# A minibinder against archaeal inosine-5-monophosphate dehydrogenase

The surface this binder covers on archaeal inosine-5-monophosphate dehydrogenase is a patch of helices and loops, where nonpolar side chains lie among charged ones. The 80-residue minibinder meets it with its second and third helices.

Target sequence: MPVEDAMTTNVETTKPSIPVTEVAKVMAEKEIGSVVVVENGEAVGIICERDVLDKVVAADAKPGELTAEDIMEASLITTEPDTNILDSVRLMVRNGIGHLPVVDNETLIGILTVQDVLKAMPEFLETLPSREEMERGLGEATGEGVCEVCGEVGESLVEYNGRWICEECLDFLTG

Starting binder: MSRELRRILRELEEKLRLADRVEDYDERSWTLFEAIYLNFEAMDEIEESRMGEREFRRVFRRWRRLARKFRRKFLRRLAQ

Co-folded model of the target and the binder:
């Protein structure tokens, strides 16, 4: 699944010079967890609720005296619309970020959030690898097995009651 | 089972247990999100480990059981 299939496209933006009070009002009124800071058509930072908590409230700072630039995370980590969503999830977890701007040719086109990923997960979880897919990835490292019940060489042994057995013996023992 | 895979599966199981107990919406959401990541890390480790067929089957069954538990908790989350 590419990022563009799960991302939020109506991204709230602000400018570096906008007072934090205005940024906070937008976040509250629109019930959004982040605002992307844009300058000259490019995303230059992001403000999440944690930034307001950490850099304004916990710092005992006056929000009317601070601008978006003063509190934004300027070390912006982004992804692209055609990126596999799994790679973006890894990027988000490894960096501890819940909002990942999506950029196409330096243009901000969306944002991928934890909620976006969670909403997309039912279809995505249905594509978790099957037993066959896992075996194909490791098949060259494994050989044929011997059924522990009948002694025949089998290609698809399964574990039953602590033994590796062929389908025929499994059917007999369960059937 | 590799030391790294054992660590990943242990963390995954802990995240799934935590997701059952956490009442806060945002904290539960992040916990489930981390479980997604750990599922992928386990998958990558299994593919890279070049385990023998018998060990692979045991690890795959355990991983799949944990992934199914995660999917059930995730679906409950969406129904709220």
């Amino acid at each position: 699944m590419p990022v563009e299939d799960a991302m939020t496209t109506n991204v709230e933006t602000t400018k570096p010079s906008i007072p934090v009070t205005e940024v906070a009002k937008v976040m509250a009124e629109k019930e959004i967890g982040s605002v992307v800071v844009v300058e000259n058509g490019e995303a230059v930072g992001i403000i999440c609720e944690r930034d307001v908590l950490d850099k304004v409230v916990a710092a005992d700072a006056k929000p009317g005296e601070l601008t978006a630039e003063d509190i934004m995370e300027a070390s912006l980590i982004t992804t692209e619309p055609d990126t596999n969503i799994l790679d973006s999830v890894r990027l988000m977890v490894r960096n501890g970020i819940g909002h990942l701007p999506v950029v196409d040719n330096e243009t901000l086109i969306g944002i991928l959030t934890v909620q976006d990923v969670l909403k997309a997960m039912p279809e995505f979880l249905e594509t978790l690898p099957s037993r066959e897919e896992m075996e194909r990835g490791l098949g060259e490292a494994t050989g044929e097995g011997v059924c522990e019940v009948c002694g025949e060489v089998g290609e698809s042994l399964v574990e039953y009651n602590g033994r590796w057995i062929c389908e025929e013996c499994l059917d007999f023992l369960t059937g | 089972m590799s030391r790294e895979l054992r660590r990943i599966l242990r963390e995954l199981e802990e995240k799934l247990r935590l997701a059952d107990r956490v009442e806060d919406y945002d904290e539960r959401s992040w916990t489930l999100f981390e479980a997604i990541y750990l599922n992928f890390e386990a998958m990558d480790e299994i593919e890279e480990s070049r385990m023998g067929e018998r060990e692979f089957r045991r690890v795959f069954r355990r991983w799949r059981r944990l992934a199914r538990k995660f999917r059930r908790k995730f679906l409950r989350r969406l129904a709220q």

All structures and binding effects here come from computation, not measurement.

## Helix 2 and the start of helix 3

Does the binder change W30L retain, exceed or fall short of the starting design's binding?

Result: It is predicted to fall far short. On helix 2, W30 rests against target G96, I97 and V114. With leucine, no reliable bound arrangement emerges, suggesting that this site depends on tryptophan's broad double ring.

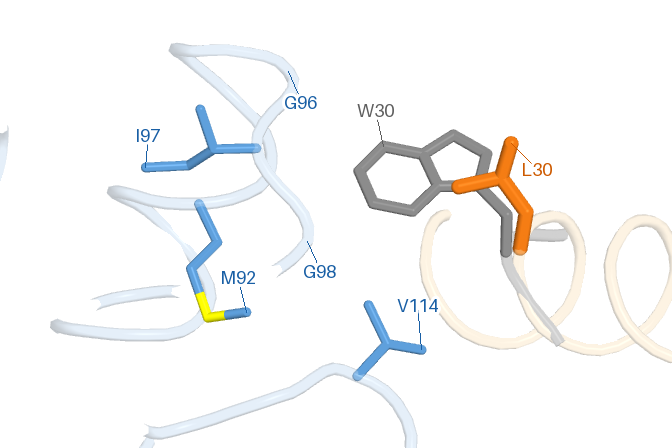
W30L laid onto the earlier pose, with the old side chain gray, the new one orange and target residues, including G96, I97 and V114, blue. Each close-up shows one of several predicted models, with close polar atoms joined by dashes; a bond that most other predictions lack is treated as absent in the text.

How does E53H compare with the starting design in affinity?

Result: The predictions match closely. E53, on helix 3, has no steady partner. In a shifted pose, histidine meets target C150, E152 and E168, hydrogen-bonding to the last, while binder F60 reaches target F172. The added contacts bring no clear benefit, so E53 stays.

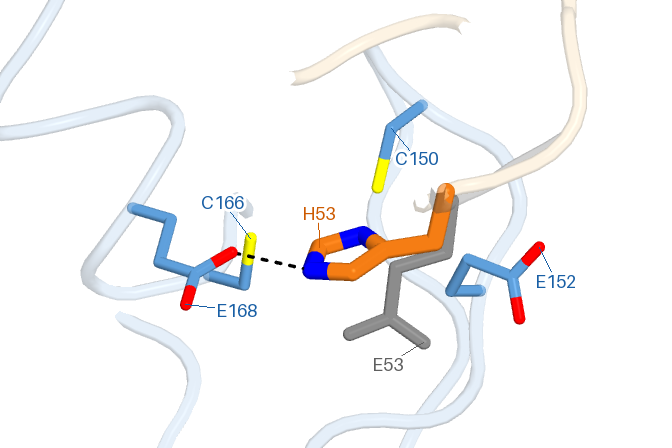
E53H near target C150, E152 and E168, with the old binder laid onto the new pose.

If the starting design acquires R54K, which way does binding move?

Result: Probably nowhere; the prediction stays flat. The pose shifts, but both side chains are positive and neither holds a contact with the target, which may explain the tolerance. R54 stays.

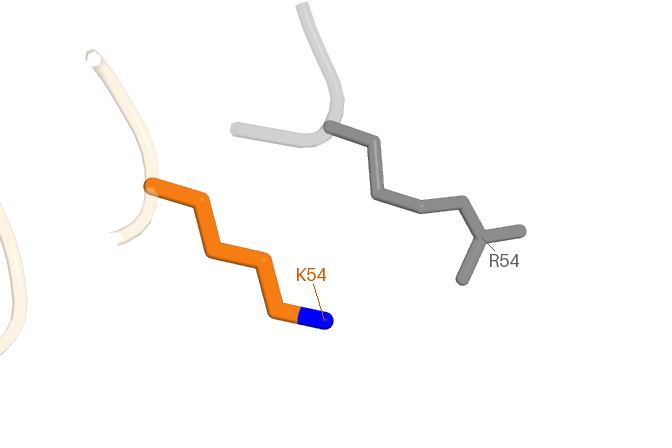
R54K, with the old binder laid onto the new pose and no target residue close enough to draw.

## Facing the target's nonpolar surface

Does I36F bring stronger binding than the starting design has?

Result: No, predicted binding weakens. On helix 2, I36 touches only target M121. Phenylalanine also reaches target L86, V89, V117 and F124, and the pose shifts. The larger ring may crowd the site, and the change is dropped.

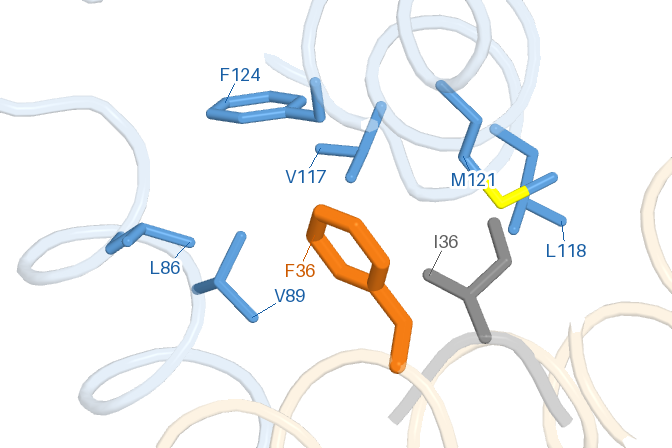
I36F among target L86, V89, V117, M121 and F124.

Does F70M match, beat or trail the starting design?

Result: It beats it in predicted binding. F70, on helix 3, has no stable contact, whereas methionine settles against target L125. As the pose shifts, binder W30 gains target V93, and binder R77 gains a hydrogen bond to target Q115 and contact with L118. A flexible side chain may let the helix seat better. This becomes the best design so far.

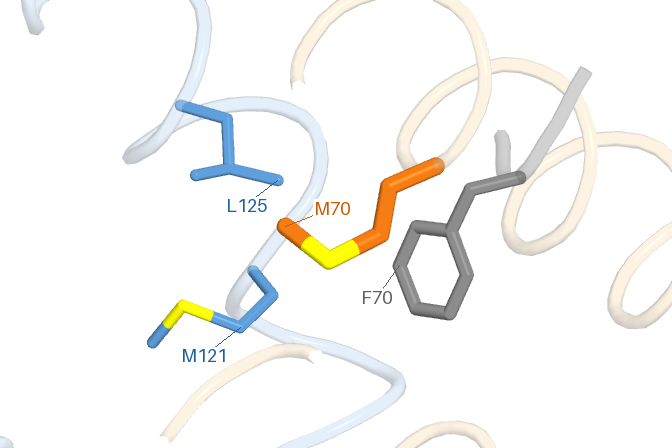
F70M beside target M121 and L125.

How does adding N39L compare with F70M alone?

Result: Predicted affinity is far lower. Either residue at this helix 2 position only grazes target L125, but the pose moves. Binder E41 and D44 lose their salt bridges to target R90, and binder Y37 loses target V93. Those losses may outweigh new contacts from binder F40 to target M121 and from binder F60 to target L125 and E126. N39 stays.

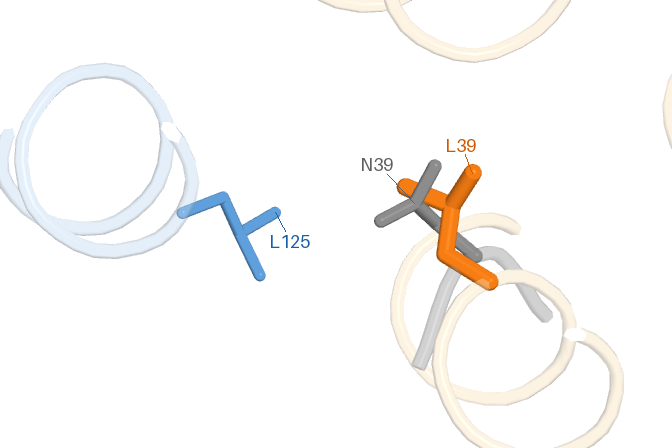
N39L next to target L125.

If the best design so far takes on W30Y, where does binding go?

Result: Sharply downward, in the prediction. W30 now lies against target V93, G96, I97 and V114, while the tyrosine design cannot be placed with confidence. Since leucine also fares badly, tryptophan's size and shape seem to matter beyond being nonpolar or aromatic. W30 is kept.

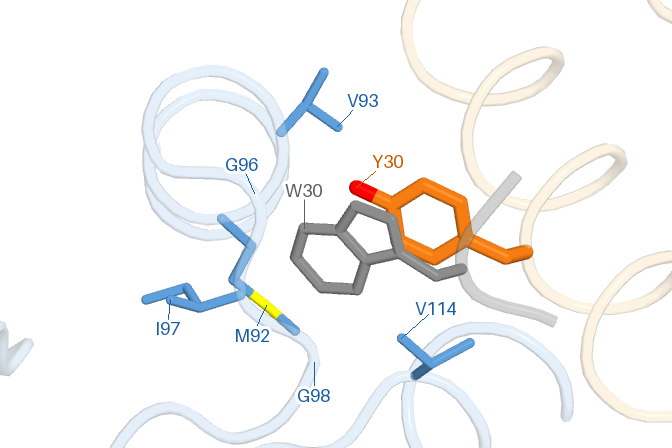
W30Y among target V93, G96, I97 and V114.

## Arginines and polar side chains

Does R77S strengthen binding over the best design so far?

Result: No, modelled binding weakens. On helix 3, R77 hydrogen-bonds to target Q115 and leans on L118. Serine keeps neither contact, and the pose shifts. It may be too small to support this end of the helix, and it is not adopted.

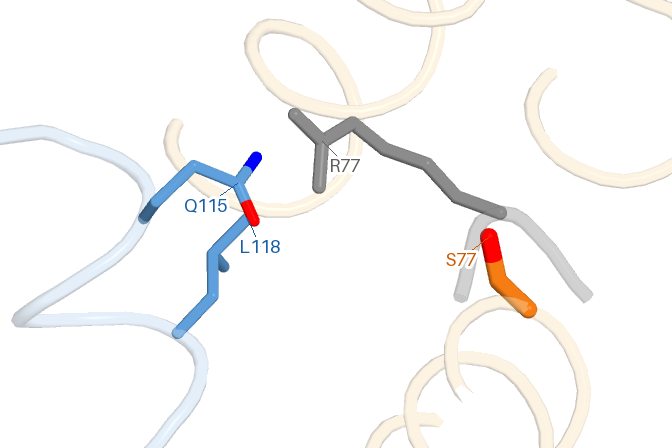
R77S near target Q115 and L118.

Does R57W retain, exceed or fall short of the binding of the best design so far?

Result: It falls far short in the prediction. Arginine and tryptophan both touch target L138 from helix 3, while binder W30 loses target V93. The change removes a charge and adds bulk, but the contacts do not explain so large a drop. R57 stays.

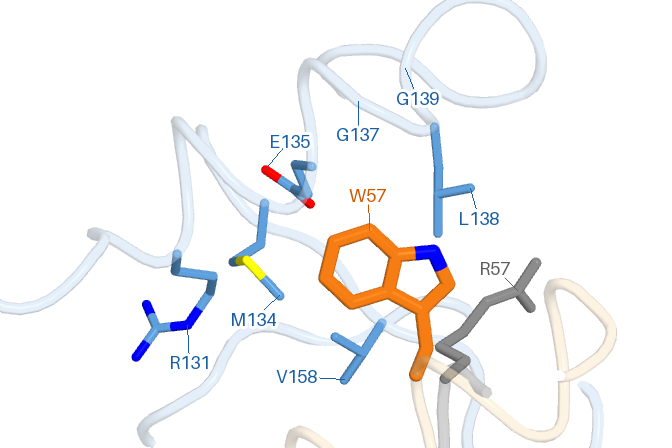
R57W with target R131, M134, E135 and L138.

How does Y25Q compare in affinity with the best design so far?

Result: The two are predicted to be about equal. On helix 2, Y25 only brushes target Q115, and glutamine finds no lasting partner. There seems to be little to lose here, and the change is not carried forward.

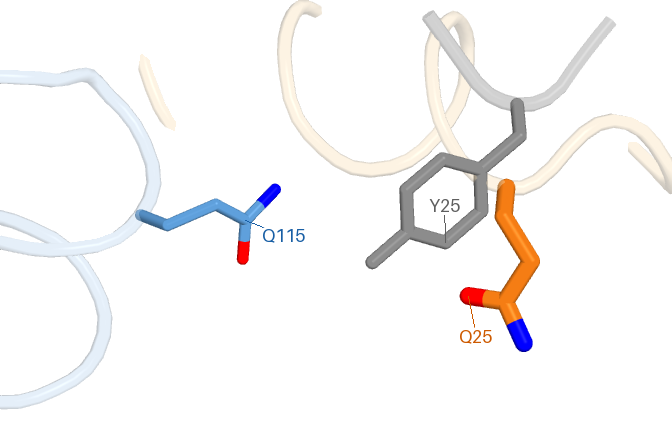
Y25Q beside target Q115.

Suppose the best design so far acquires S29N: which way does binding move?

Result: It is expected to stay level. Serine's hydrogen bond from helix 2 to target Q115 gives way to asparagine's contact with target L118, and binder R57 comes near the similarly charged target R131. These effects may roughly cancel. S29 stays.

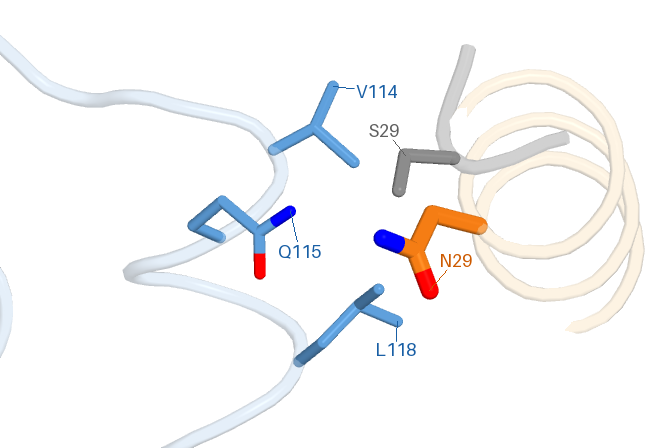
S29N near target V114, Q115 and L118.

## Around target L86, R90 and L118

Does F40L give stronger binding than the best design so far?

Result: No, predicted binding is weaker. From helix 2, F40 spans target L86, F124, L125 and L128. Leucine touches only target L86 and R90, so the ring's reach across this nonpolar cluster probably matters. F40 is kept.

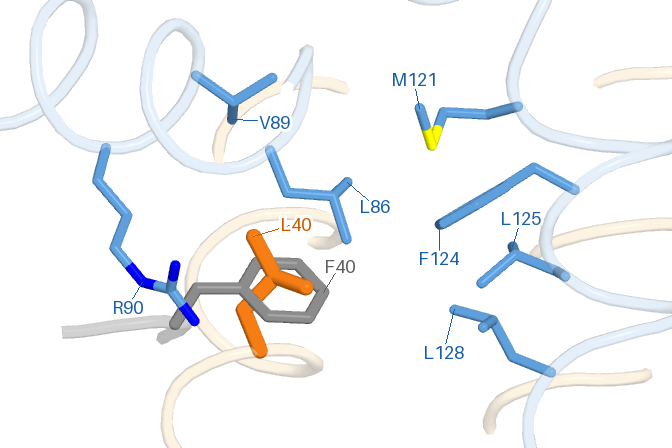
F40L among target L86, R90, F124, L125 and L128.

Does R77H equal, exceed or trail the best design so far?

Result: It exceeds it in predicted binding. Histidine gives up arginine's hydrogen bond to target Q115 and only skims L118, but the pose shifts and binder L78 now meets that leucine. Serine also loses the hydrogen bond, so histidine's advantage may lie in how the helix sits. R77H joins F70M in the best design so far.

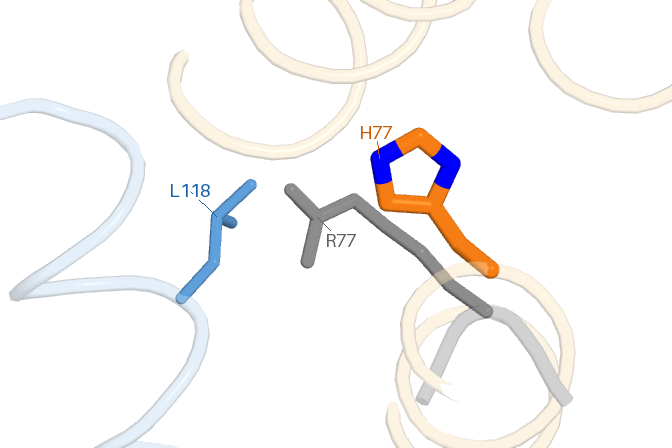
R77H beside target L118, with the old binder laid onto the new pose.

How does adding F74I compare with that design?

Result: It is predicted to outperform it by a wide margin. On helix 3, F74 contacts target L118, M121, P122 and L125, and isoleucine keeps all but L125. The pose shifts, bringing binder D26 near target E49, another negative charge. The contacts alone do not explain the gain, though a compact, branched side chain may fit more comfortably. F74I is carried forward.

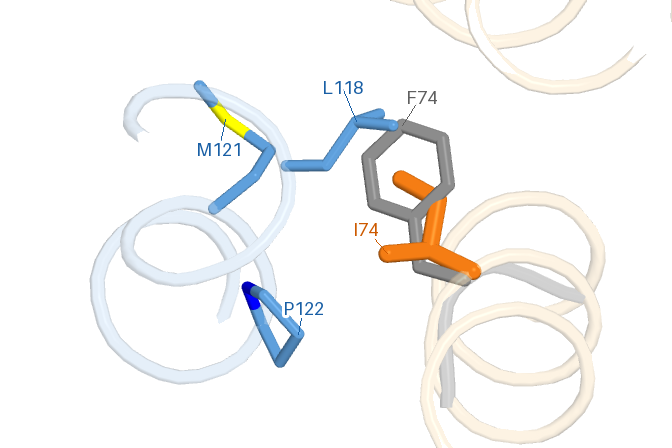
F74I against target L118, M121 and P122, with the old binder laid onto the new pose.

If the best design so far acquires D44M, in which direction does binding move?

Result: Predicted binding hardly moves. On helix 2, D44 forms a salt bridge with target R90, which methionine scarcely reaches. Binder F40 loses target L125 and L128, but binder D26 no longer sits close to target E49, perhaps offsetting the losses. D44 stays.

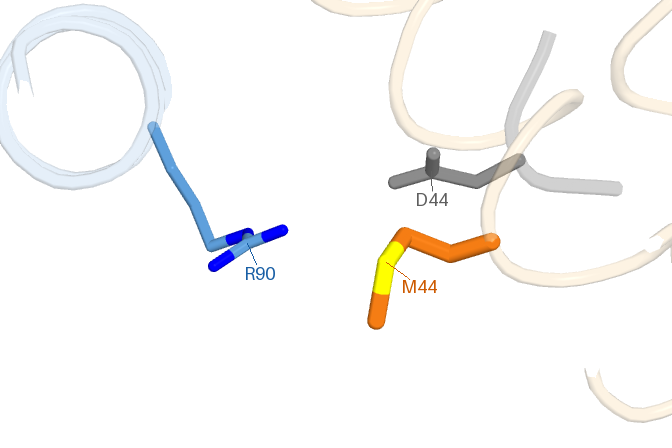
D44M next to target R90.

## The whole interface

The best design overall carries F70M, F74I and R77H, and is predicted to bind far better than the start.

Final binder: MSRELRRILRELEEKLRLADRVEDYDERSWTLFEAIYLNFEAMDEIEESRMGEREFRRVFRRWRRLARKMRRKILRHLAQ

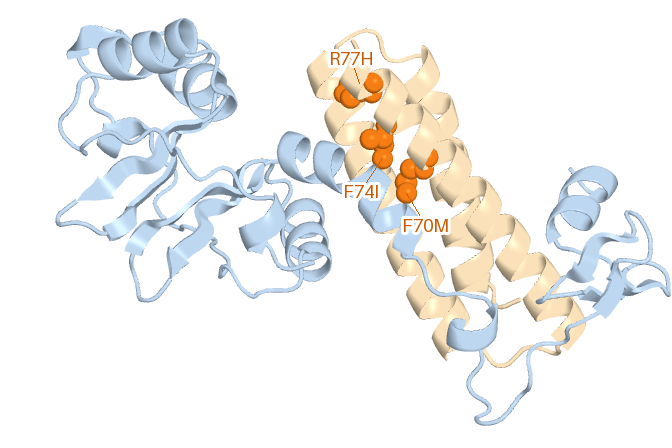
The final complex, with the target pale blue, the binder pale orange and the side chains changed by F70M, F74I and R77H as orange spheres.

On binder helix 2, the predictions favor tryptophan at 30 against the target's G96 and I97 loop, phenylalanine at 40 across the target's L86 and F124, and isoleucine over a bulkier ring at 36. Binder F33 and Y37 add packing, though neither is varied here. Binder E41 and D44 pair with target R90, although D44 can give way to methionine at little predicted cost.

On helix 3, the predictions favor methionine at 70 and isoleucine at 74, both nonpolar and facing the target's L118 to L125 stretch, along with histidine at 77. They argue against shrinking binder W30 or F40, and against leucine at 39, tryptophan at 57 or serine at 77. Extra contacts alone are a poor guide on this surface, where the predictions seem to favor side chains that let both helices sit well together.